# Side-chain edits in a minibinder for a CHAP domain-containing protein

The target was a CHAP domain-containing protein from Sphingobacteriales, possibly a single domain of it.

Target sequence: MVYQSIKKQNTQKNKQLISIAKSQIGIREATGNNDGAAVEQYLAYTGNKKGEPWCASFVSWVFGQAGFKQPKTAWSPSLFPKGRLISEVTPASVFGIYFPDKGRIAHAGLVERQQGSWIYTIEGNTNMVGSREGDGVYRKLRHVRTIKCYADWINTKGGAK

Starting binder: MDKKFKEEAASLLYQGKMEEANKLAEKYIAEKKVKDGLSDKETQELIEDIAAYMIPIIEEVEALKAANQ

Backbone model:
Amino acid sequence: MVYQSIKKQNTQKNKQLISIAKSQIGIREATGNNDGAAVEQYLAYTGNKKGEPWCASFVSWVFGQAGFKQPKTAWSPSLFPKGRLISEVTPASVFGIYFPDKGRIAHAGLVERQQGSWIYTIEGNTNMVGSREGDGVYRKLRHVRTIKCYADWINTKGGAK
Amino acid sequence: MDKKFKEEAASLLYQGKMEEANKLAEKYIAEKKVKDGLSDKETQELIEDIAAYMIPIIEEVEALKAANQ
């Protein structure tokens, strides 16, 4: 009973988060320098300025629009604290990409859904392979072997107000 | 990417058979890696190329569905 109510609320929050993220697909930087009205809105949400990397700010902003107080960070590694790590991917899970040259997670986005070894994602500060450098909000397809880890920001906070 | 794979994947995607297209891509990656002796880096590049090919078609199909509501 209580578990069923919590699961129903989490499913509703997952759908809300994905809907908000989808509404931003197509946003592009004004000049390609981490700028533009929408990009600066994501950055401002996390206390950051135009010109700074914004993938984690975008994730944070999506959660904030759904009424979550967390996550709220522009630093991608902070999206993956040990207590939030998960092994079972769900819609609105946060995924992280490890960059060997940086020795850390340096990119993050939202999982829309998974089909086998492929995940559909919604991401800021990225591009489509073979199109351009990272310059917008895109829906992408990624293989699970390219993902470092996943985090859940819904279950332990009771959801948005 | 092989022309046959591209044609089969696109056909499945335009039919709305995303799960089947994803399974086809997984099989193609595995077979291509063996046939061509791909390094891990070359396999990663193939994966990225396949994803870049498929996602615009997926977006097109979804846009057409939304326009027909």
């Amino acid at each position: 009973m209580v578990y069923q109510s919590i699961k129903k609320q989490n499913t509703q929050k997952n759908k809300q988060l994905i809907s908000i993220a989808k509404s931003q697909i197509g946003i592009r930087e004004a000049t390609g320098n981490n700028d533009g009205a929408a990009v600066e809105q994501y950055l401002a949400y996390t206390g950051n300025k135009k010109g700074e990397p914004w993938c984690a700010s975008f994730v944070s902003w999506v959660f904030g629009q759904a009424g979550f107080k967390q996550p709220k960070t522009a630093w991608s590694p902070s999206l993956f604290p040990k207590g939030r790590l998960i092994s079972e991917v769900t819609p609105a899970s946060v995924f992280g990409i490890y960059f060997p040259d940086k020795g850390r997670i340096a990119h993050a986005g939202l999982v829309e859904r998974q089909q086998g070894s492929w995940i559909y994602t919604i991401e800021g500060n990225t591009n489509m392979v073979g199109s351009r450098e990272g310059d917008g909000v895109y829906r992408k397809l990624r293989h699970v072997r390219t993902i470092k880890c996943y985090a859940d920001w819904i279950n332990t906070k009771g959801g948005a107000k | 990417m092989d022309k046959k794979f591209k044609e089969e994947a696109a056909s499945l995607l335009y039919q709305g058979k995303m799960e089947e297209a994803n399974k086809l891509a997984e099989k193609y990656i595995a077979e291509k890696k063996v046939k061509d002796g791909l390094s891990d880096k070359e396999t990663q590049e193939l994966i990225e190329d396949i994803a870049a090919y498929m996602i615009p078609i997926i977006e097109e199909v979804e846009a057409l569905k939304a326009a027909n509501q």

Nothing here was measured; all structures and outcomes are computed predictions.

## Helix 3 near target Thr146, and the end of helix 2

Step 1. With tyrosine in place of the binder's Ile47, predicted binding rose. From helix 3, isoleucine had rested against target Trp118 and Arg145. Tyrosine lay against target His143, Arg145 and Thr146 and hydrogen-bonded to Arg145, so a broad ring with a polar tip probably suited this polar patch. The variant became the baseline, the design on which further edits were made.

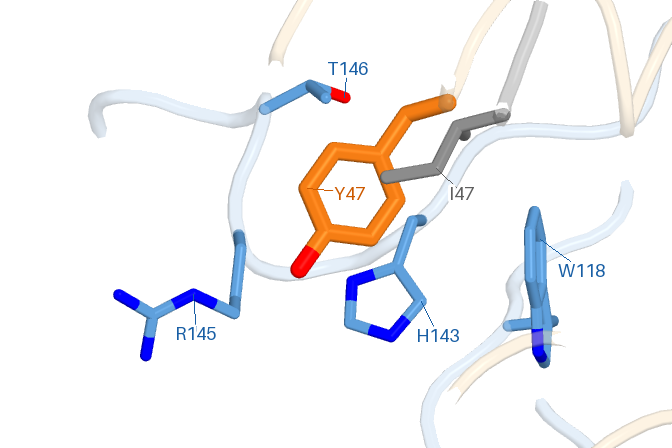
Tyrosine (orange) in place of Ile47 (gray), with target Trp118, His143, Arg145 and Thr146 in blue. Throughout, dashed lines are the polar contacts of just the one model drawn; a bond that most other predictions lack is treated as absent in the text.

Step 2. The modelled interaction between the target and the variant with glutamate in place of Asp36 was essentially unaffected. Neither acid made a lasting target contact from this helix 2 position, and the baseline kept aspartate.

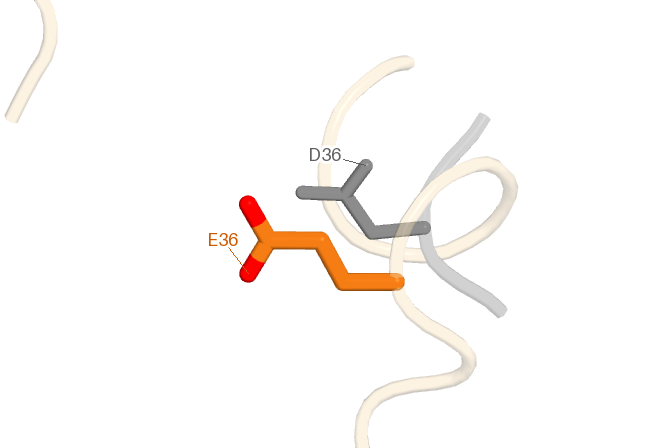
Glutamate in place of Asp36, with no target residue near enough to draw.

Step 3. Consider phenylalanine in place of Glu48, which improved computed binding. On helix 3, glutamate had only grazed target Gly130 and Arg142, whereas the ring settled against target Thr146, plausibly burying more surface. Meanwhile binder Gln44 traded its contact with Thr146 for a hydrogen bond to the backbone of target Tyr98, and binder Ile29 left target Trp118. The edit was carried forward.

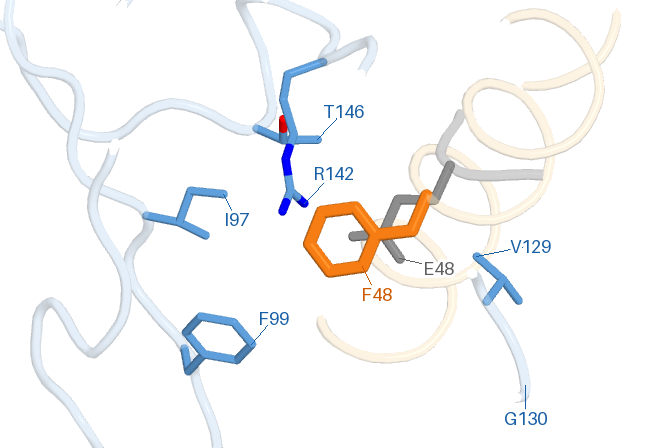
Phenylalanine in place of Glu48, with target Ile97, Phe99, Gly130, Arg142 and Thr146.

Step 4. Following the introduction of alanine in place of Tyr47, the target was predicted to be bound far more weakly than by the baseline. No reliable model of the complex emerged, but a methyl group presumably could not replace the ring's contacts with target His143, Arg145 and Thr146. Tyrosine stayed.

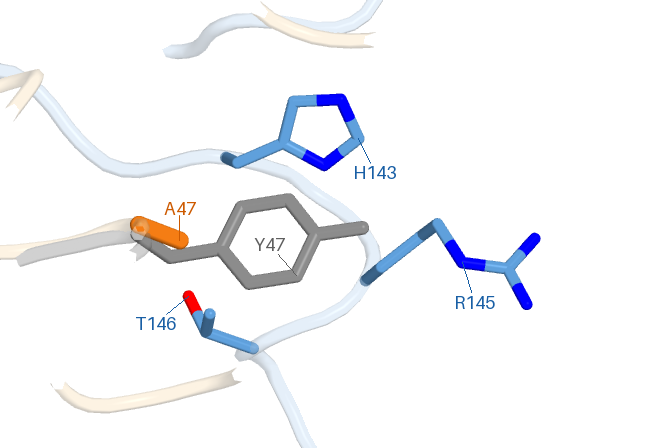
Alanine in place of Tyr47, overlaid on the earlier pose, with target His143, Arg145 and Thr146.

## The C-terminal end of helix 3

Step 5. With glutamate in place of Lys65, predicted binding fell sharply. Neither residue touched the target consistently, and the one change elsewhere was a new contact between binder Ala25 and target Trp118. The contacts did not explain the loss, and lysine was retained.

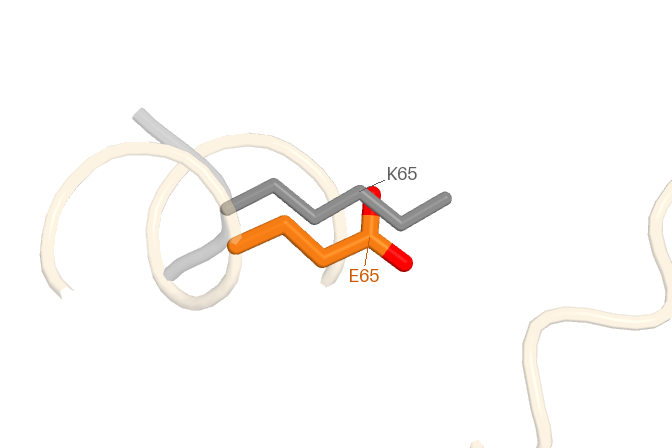
Glutamate in place of Lys65, with the old binder overlaid on the new pose and no target residue near enough to draw.

Step 6. The computed interaction between the target and the variant with arginine in place of Glu62 suffered badly. Glutamate had formed salt bridges with target Arg113 and Arg139. The variant could not be placed with confidence, but reversing the charge probably turned attraction into repulsion. The baseline kept Glu62.

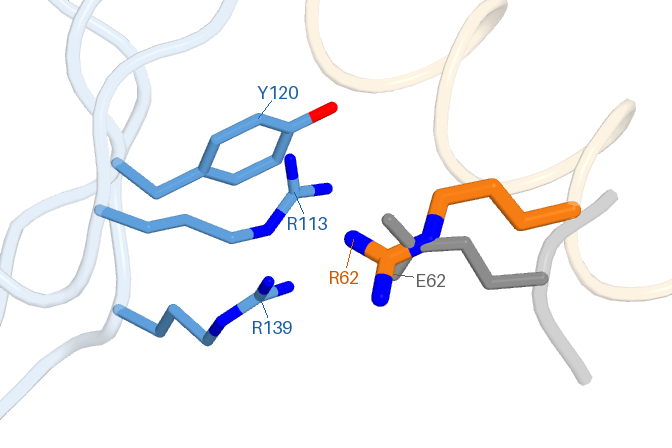
Arginine in place of Glu62, with target Arg113, Tyr120 and Arg139.

## Positions facing target Gln115, His143 and Tyr98

Step 7. Consider isoleucine in place of Met18, which greatly worsened predicted binding. Methionine, on helix 2, had leaned on target Gln115, and the variant had no dependable bound arrangement. A shorter side chain that branches near the backbone may have fitted less well than flexible methionine. The edit was dropped.

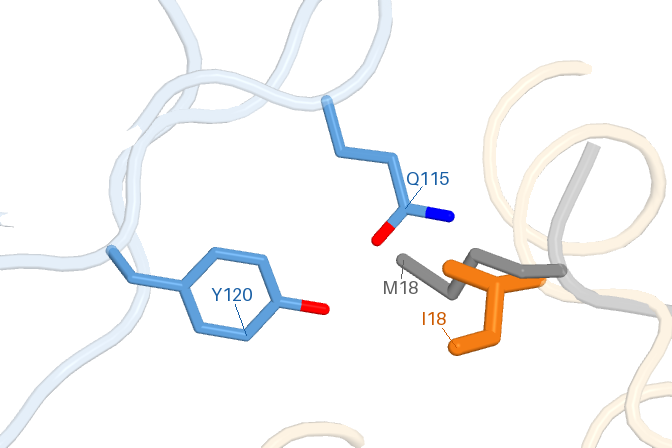
Isoleucine in place of Met18, overlaid on the earlier pose, with target Gln115 and Tyr120.

Step 8. Following an edit that put aspartate in place of Tyr47, the target was expected to be bound far less well than by the baseline. The binder's position became uncertain. An acid might in principle pair with target Arg145, but charge apparently could not substitute for the ring's reach and surface. Tyr47 remained.

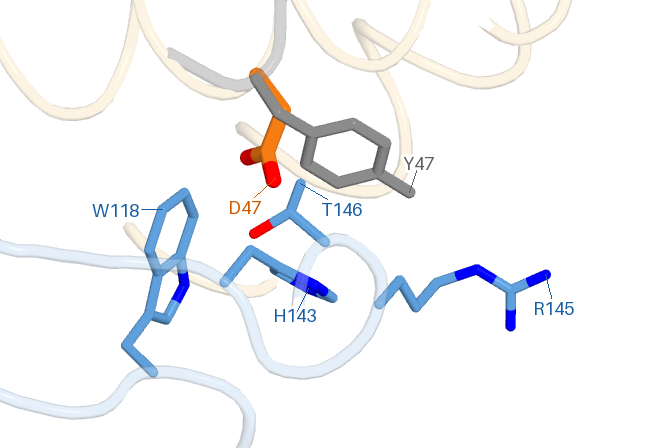
Aspartate in place of Tyr47, overlaid on the earlier pose, with target Trp118, His143, Arg145 and Thr146.

Step 9. With lysine in place of Glu26, modelled binding dropped steeply. From helix 2, glutamate had hydrogen-bonded to target Ser117 and His143 while resting against the histidine. No trustworthy pose was obtained, but lysine's charged amine cannot accept hydrogen bonds and probably disrupted this arrangement. The edit was set aside.

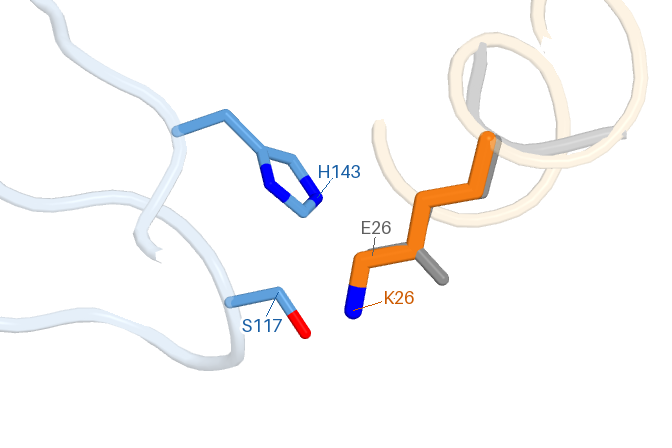
Lysine in place of Glu26, overlaid on the earlier pose, with target Ser117 and His143.

Step 10. The predicted interaction between the target and the variant with asparagine in place of Glu26 suffered severely, again without a well-defined complex. Asparagine can accept hydrogen bonds, but it is shorter and neutral. Together with the lysine result, this suggested that the site needed glutamate's reach as an acceptor, its negative charge, or both. Glutamate stayed.

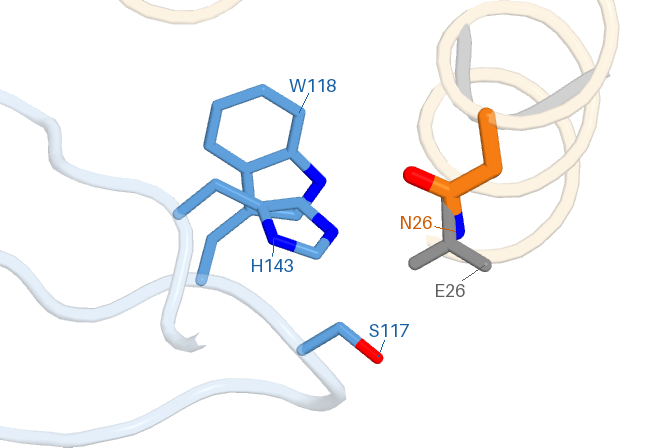
Asparagine in place of Glu26, overlaid on the earlier pose, with target Ser117, Trp118 and His143.

Step 11. Consider isoleucine in place of Gln44, which made computed binding much worse. This helix 3 glutamine had hydrogen-bonded to the backbone of target Tyr98, which a hydrocarbon side chain cannot do; isoleucine merely brushed target Thr146. Binder Asn22 gained a hydrogen bond to target Gln115, but binder Met18 lost contact with that residue, and binder Glu26 lost its bond to target Ser117. The losses apparently outweighed the gain, and Gln44 was kept.

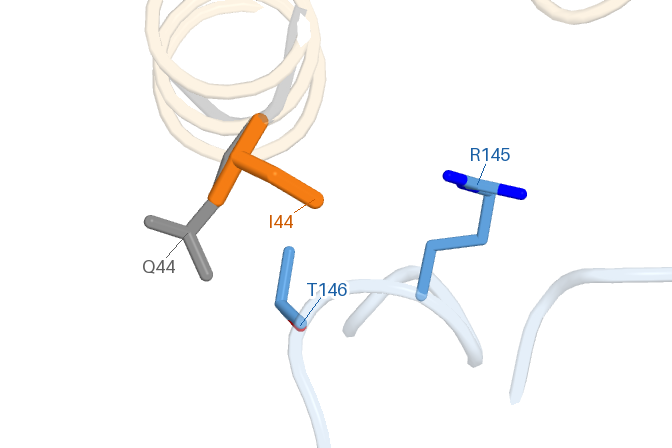
Isoleucine in place of Gln44, with the old binder overlaid on the new pose beside target Arg145 and Thr146.

## The middle of helix 3

Step 12. Following the introduction of aspartate in place of Ala52, the target was predicted to be bound better than by the baseline. Alanine had scarcely reached target Met128 and Val129. Aspartate nestled against the target loop at Val129 and Gly130, hydrogen-bonded to the Gly130 backbone and formed a salt bridge with target Lys140. These polar contacts likely explained the gain, although binder Ala25 also came to rest on target Trp118. Asp52 joined the baseline.

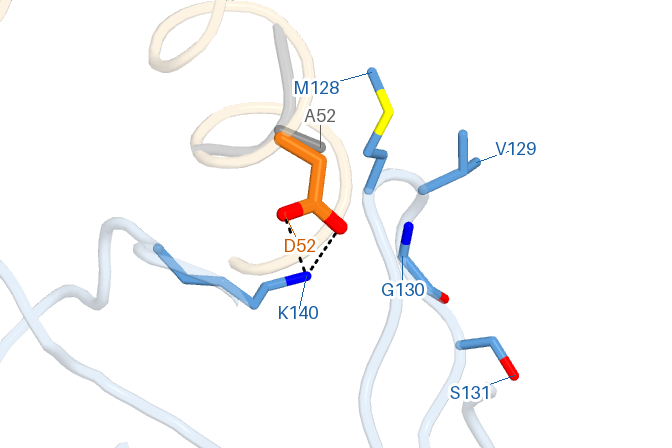
Aspartate in place of Ala52, with target Met128, Val129, Gly130, Ser131 and Lys140.

Step 13. With glycine in place of Ala51, predicted binding stayed about level. Alanine's methyl group had sat against target Leu141, while glycine only skimmed Leu141 and Trp118. Binder Ala25 also left target Trp118, but binder Phe48 met target Arg142 and binder Ile50 met Trp118, perhaps compensating. The baseline kept alanine.

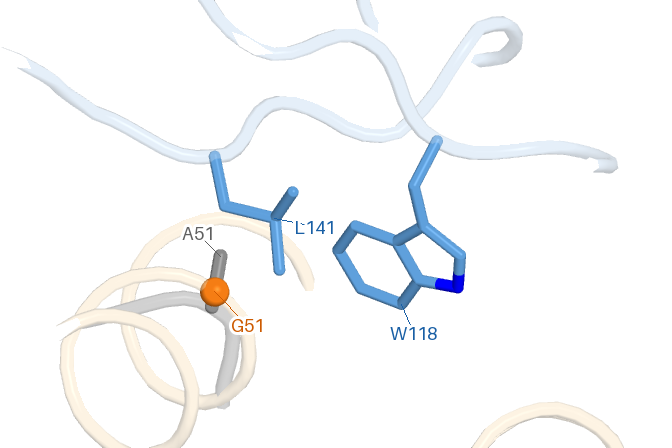
Glycine in place of Ala51, with target Trp118 and Leu141.

## The target strands bearing Gln115 and His143

Step 14. The modelled interaction between the target and the variant with aspartate in place of Glu19 was largely unaffected. Glutamate had no stable target partner, and aspartate made only glancing contact with target Gln115, consistent with a peripheral position on helix 2. The edit was not carried forward.

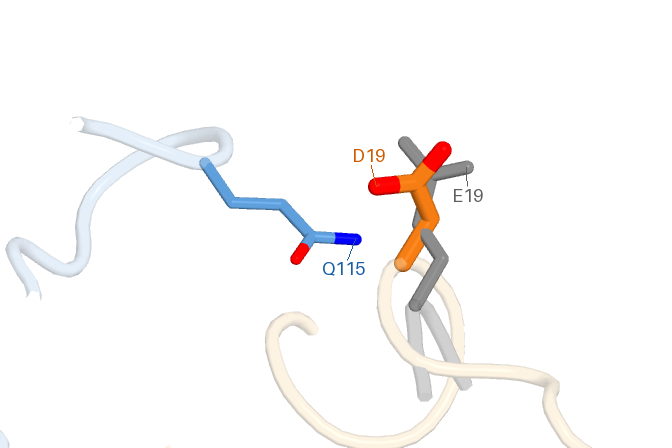
Aspartate in place of Glu19, with target Gln115.

Step 15. Consider histidine in place of Tyr47, which weakened predicted binding greatly and left the pose unresolved. In this baseline, tyrosine still lay against target His143, Arg145 and Thr146, though without its earlier hydrogen bond. Histidine is also aromatic, but its smaller, more polar ring probably covered the patch poorly. Tyrosine was retained.

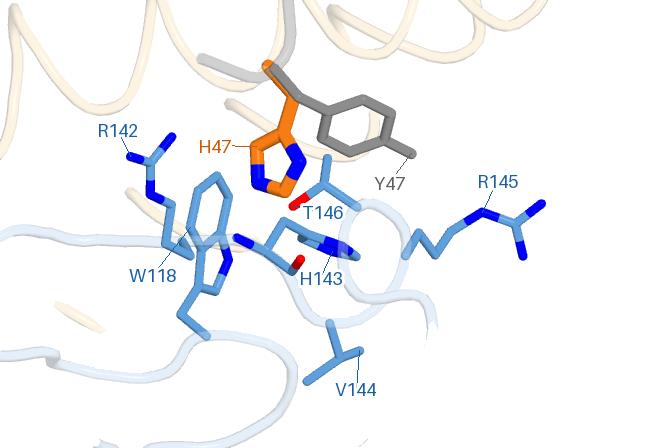
Histidine in place of Tyr47, overlaid on the earlier pose, with target residues including His143, Arg145 and Thr146.

Step 16. Following an edit that put phenylalanine in place of Asn22, the target was expected to be bound better than by the baseline. There, asparagine on helix 2 had contacted only target Trp118, whereas phenylalanine spanned target Gln115, Trp118 and Leu141. A nonpolar ring probably complemented the tryptophan and leucine better than an amide did. Trp118 also gained a hydrogen bond with binder Glu26 and a contact with binder Met54. The edit was kept.

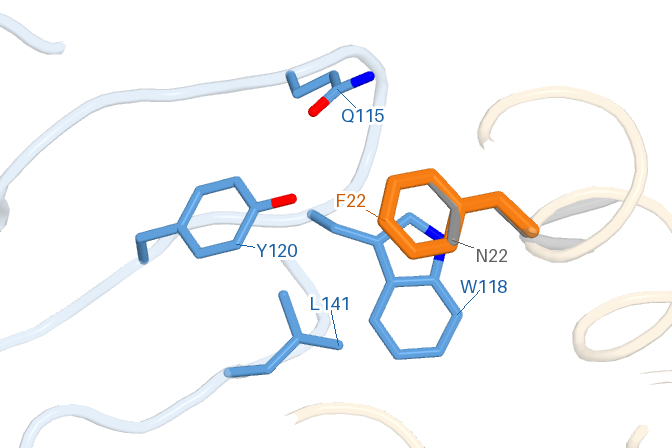
Phenylalanine in place of Asn22, with target Gln115, Trp118, Tyr120 and Leu141.

## The interface as a whole

The best design of the series combined Phe22, Tyr47, Phe48 and Asp52. It was predicted to bind far better than the starting binder, with a confidently modelled interface.

Final binder: MDKKFKEEAASLLYQGKMEEAFKLAEKYIAEKKVKDGLSDKETQELYFDIADYMIPIIEEVEALKAANQ

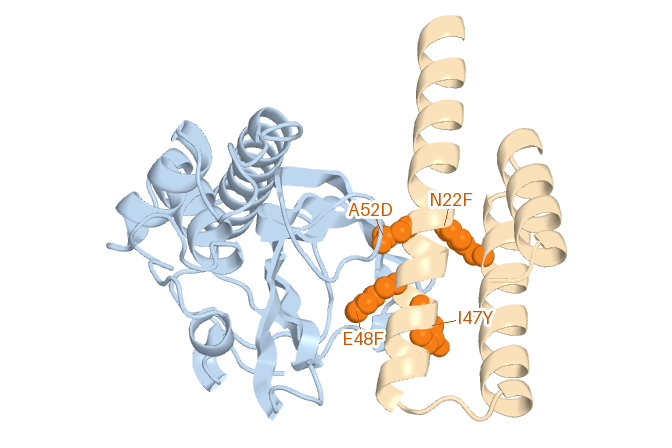
The final complex, with the target pale blue, the binder pale orange and side chains that differ from the start as orange spheres.

The predictions favored large aromatic side chains at three binder positions: Phe22 against target Gln115, Trp118 and Leu141; Tyr47 against target His143, Arg145 and Thr146; and Phe48 against target Ile97 and Thr146. Alongside them, the binder's nonpolar Ala25, Ala51, Met54, Ile55 and Ile58 covered target Trp118, Tyr120 and Leu141, although of these only Ala51 was varied.

They also favored acids opposite the target's basic residues, with binder Asp52 facing Lys140, Glu62 facing Arg113 and Arg139, and the untested Glu59 facing Arg139. Hydrogen bonds completed the interface, joining binder Glu26 to target Trp118 and His143, and binder Gln44 to the backbone of target Tyr98.

The predictions argued against smaller side chains at binder position 47, lysine or asparagine at 26, arginine at 62, and isoleucine at 18 or 44. They also disfavored glutamate at 65, a reminder that a position without steady target contacts is not necessarily free to change.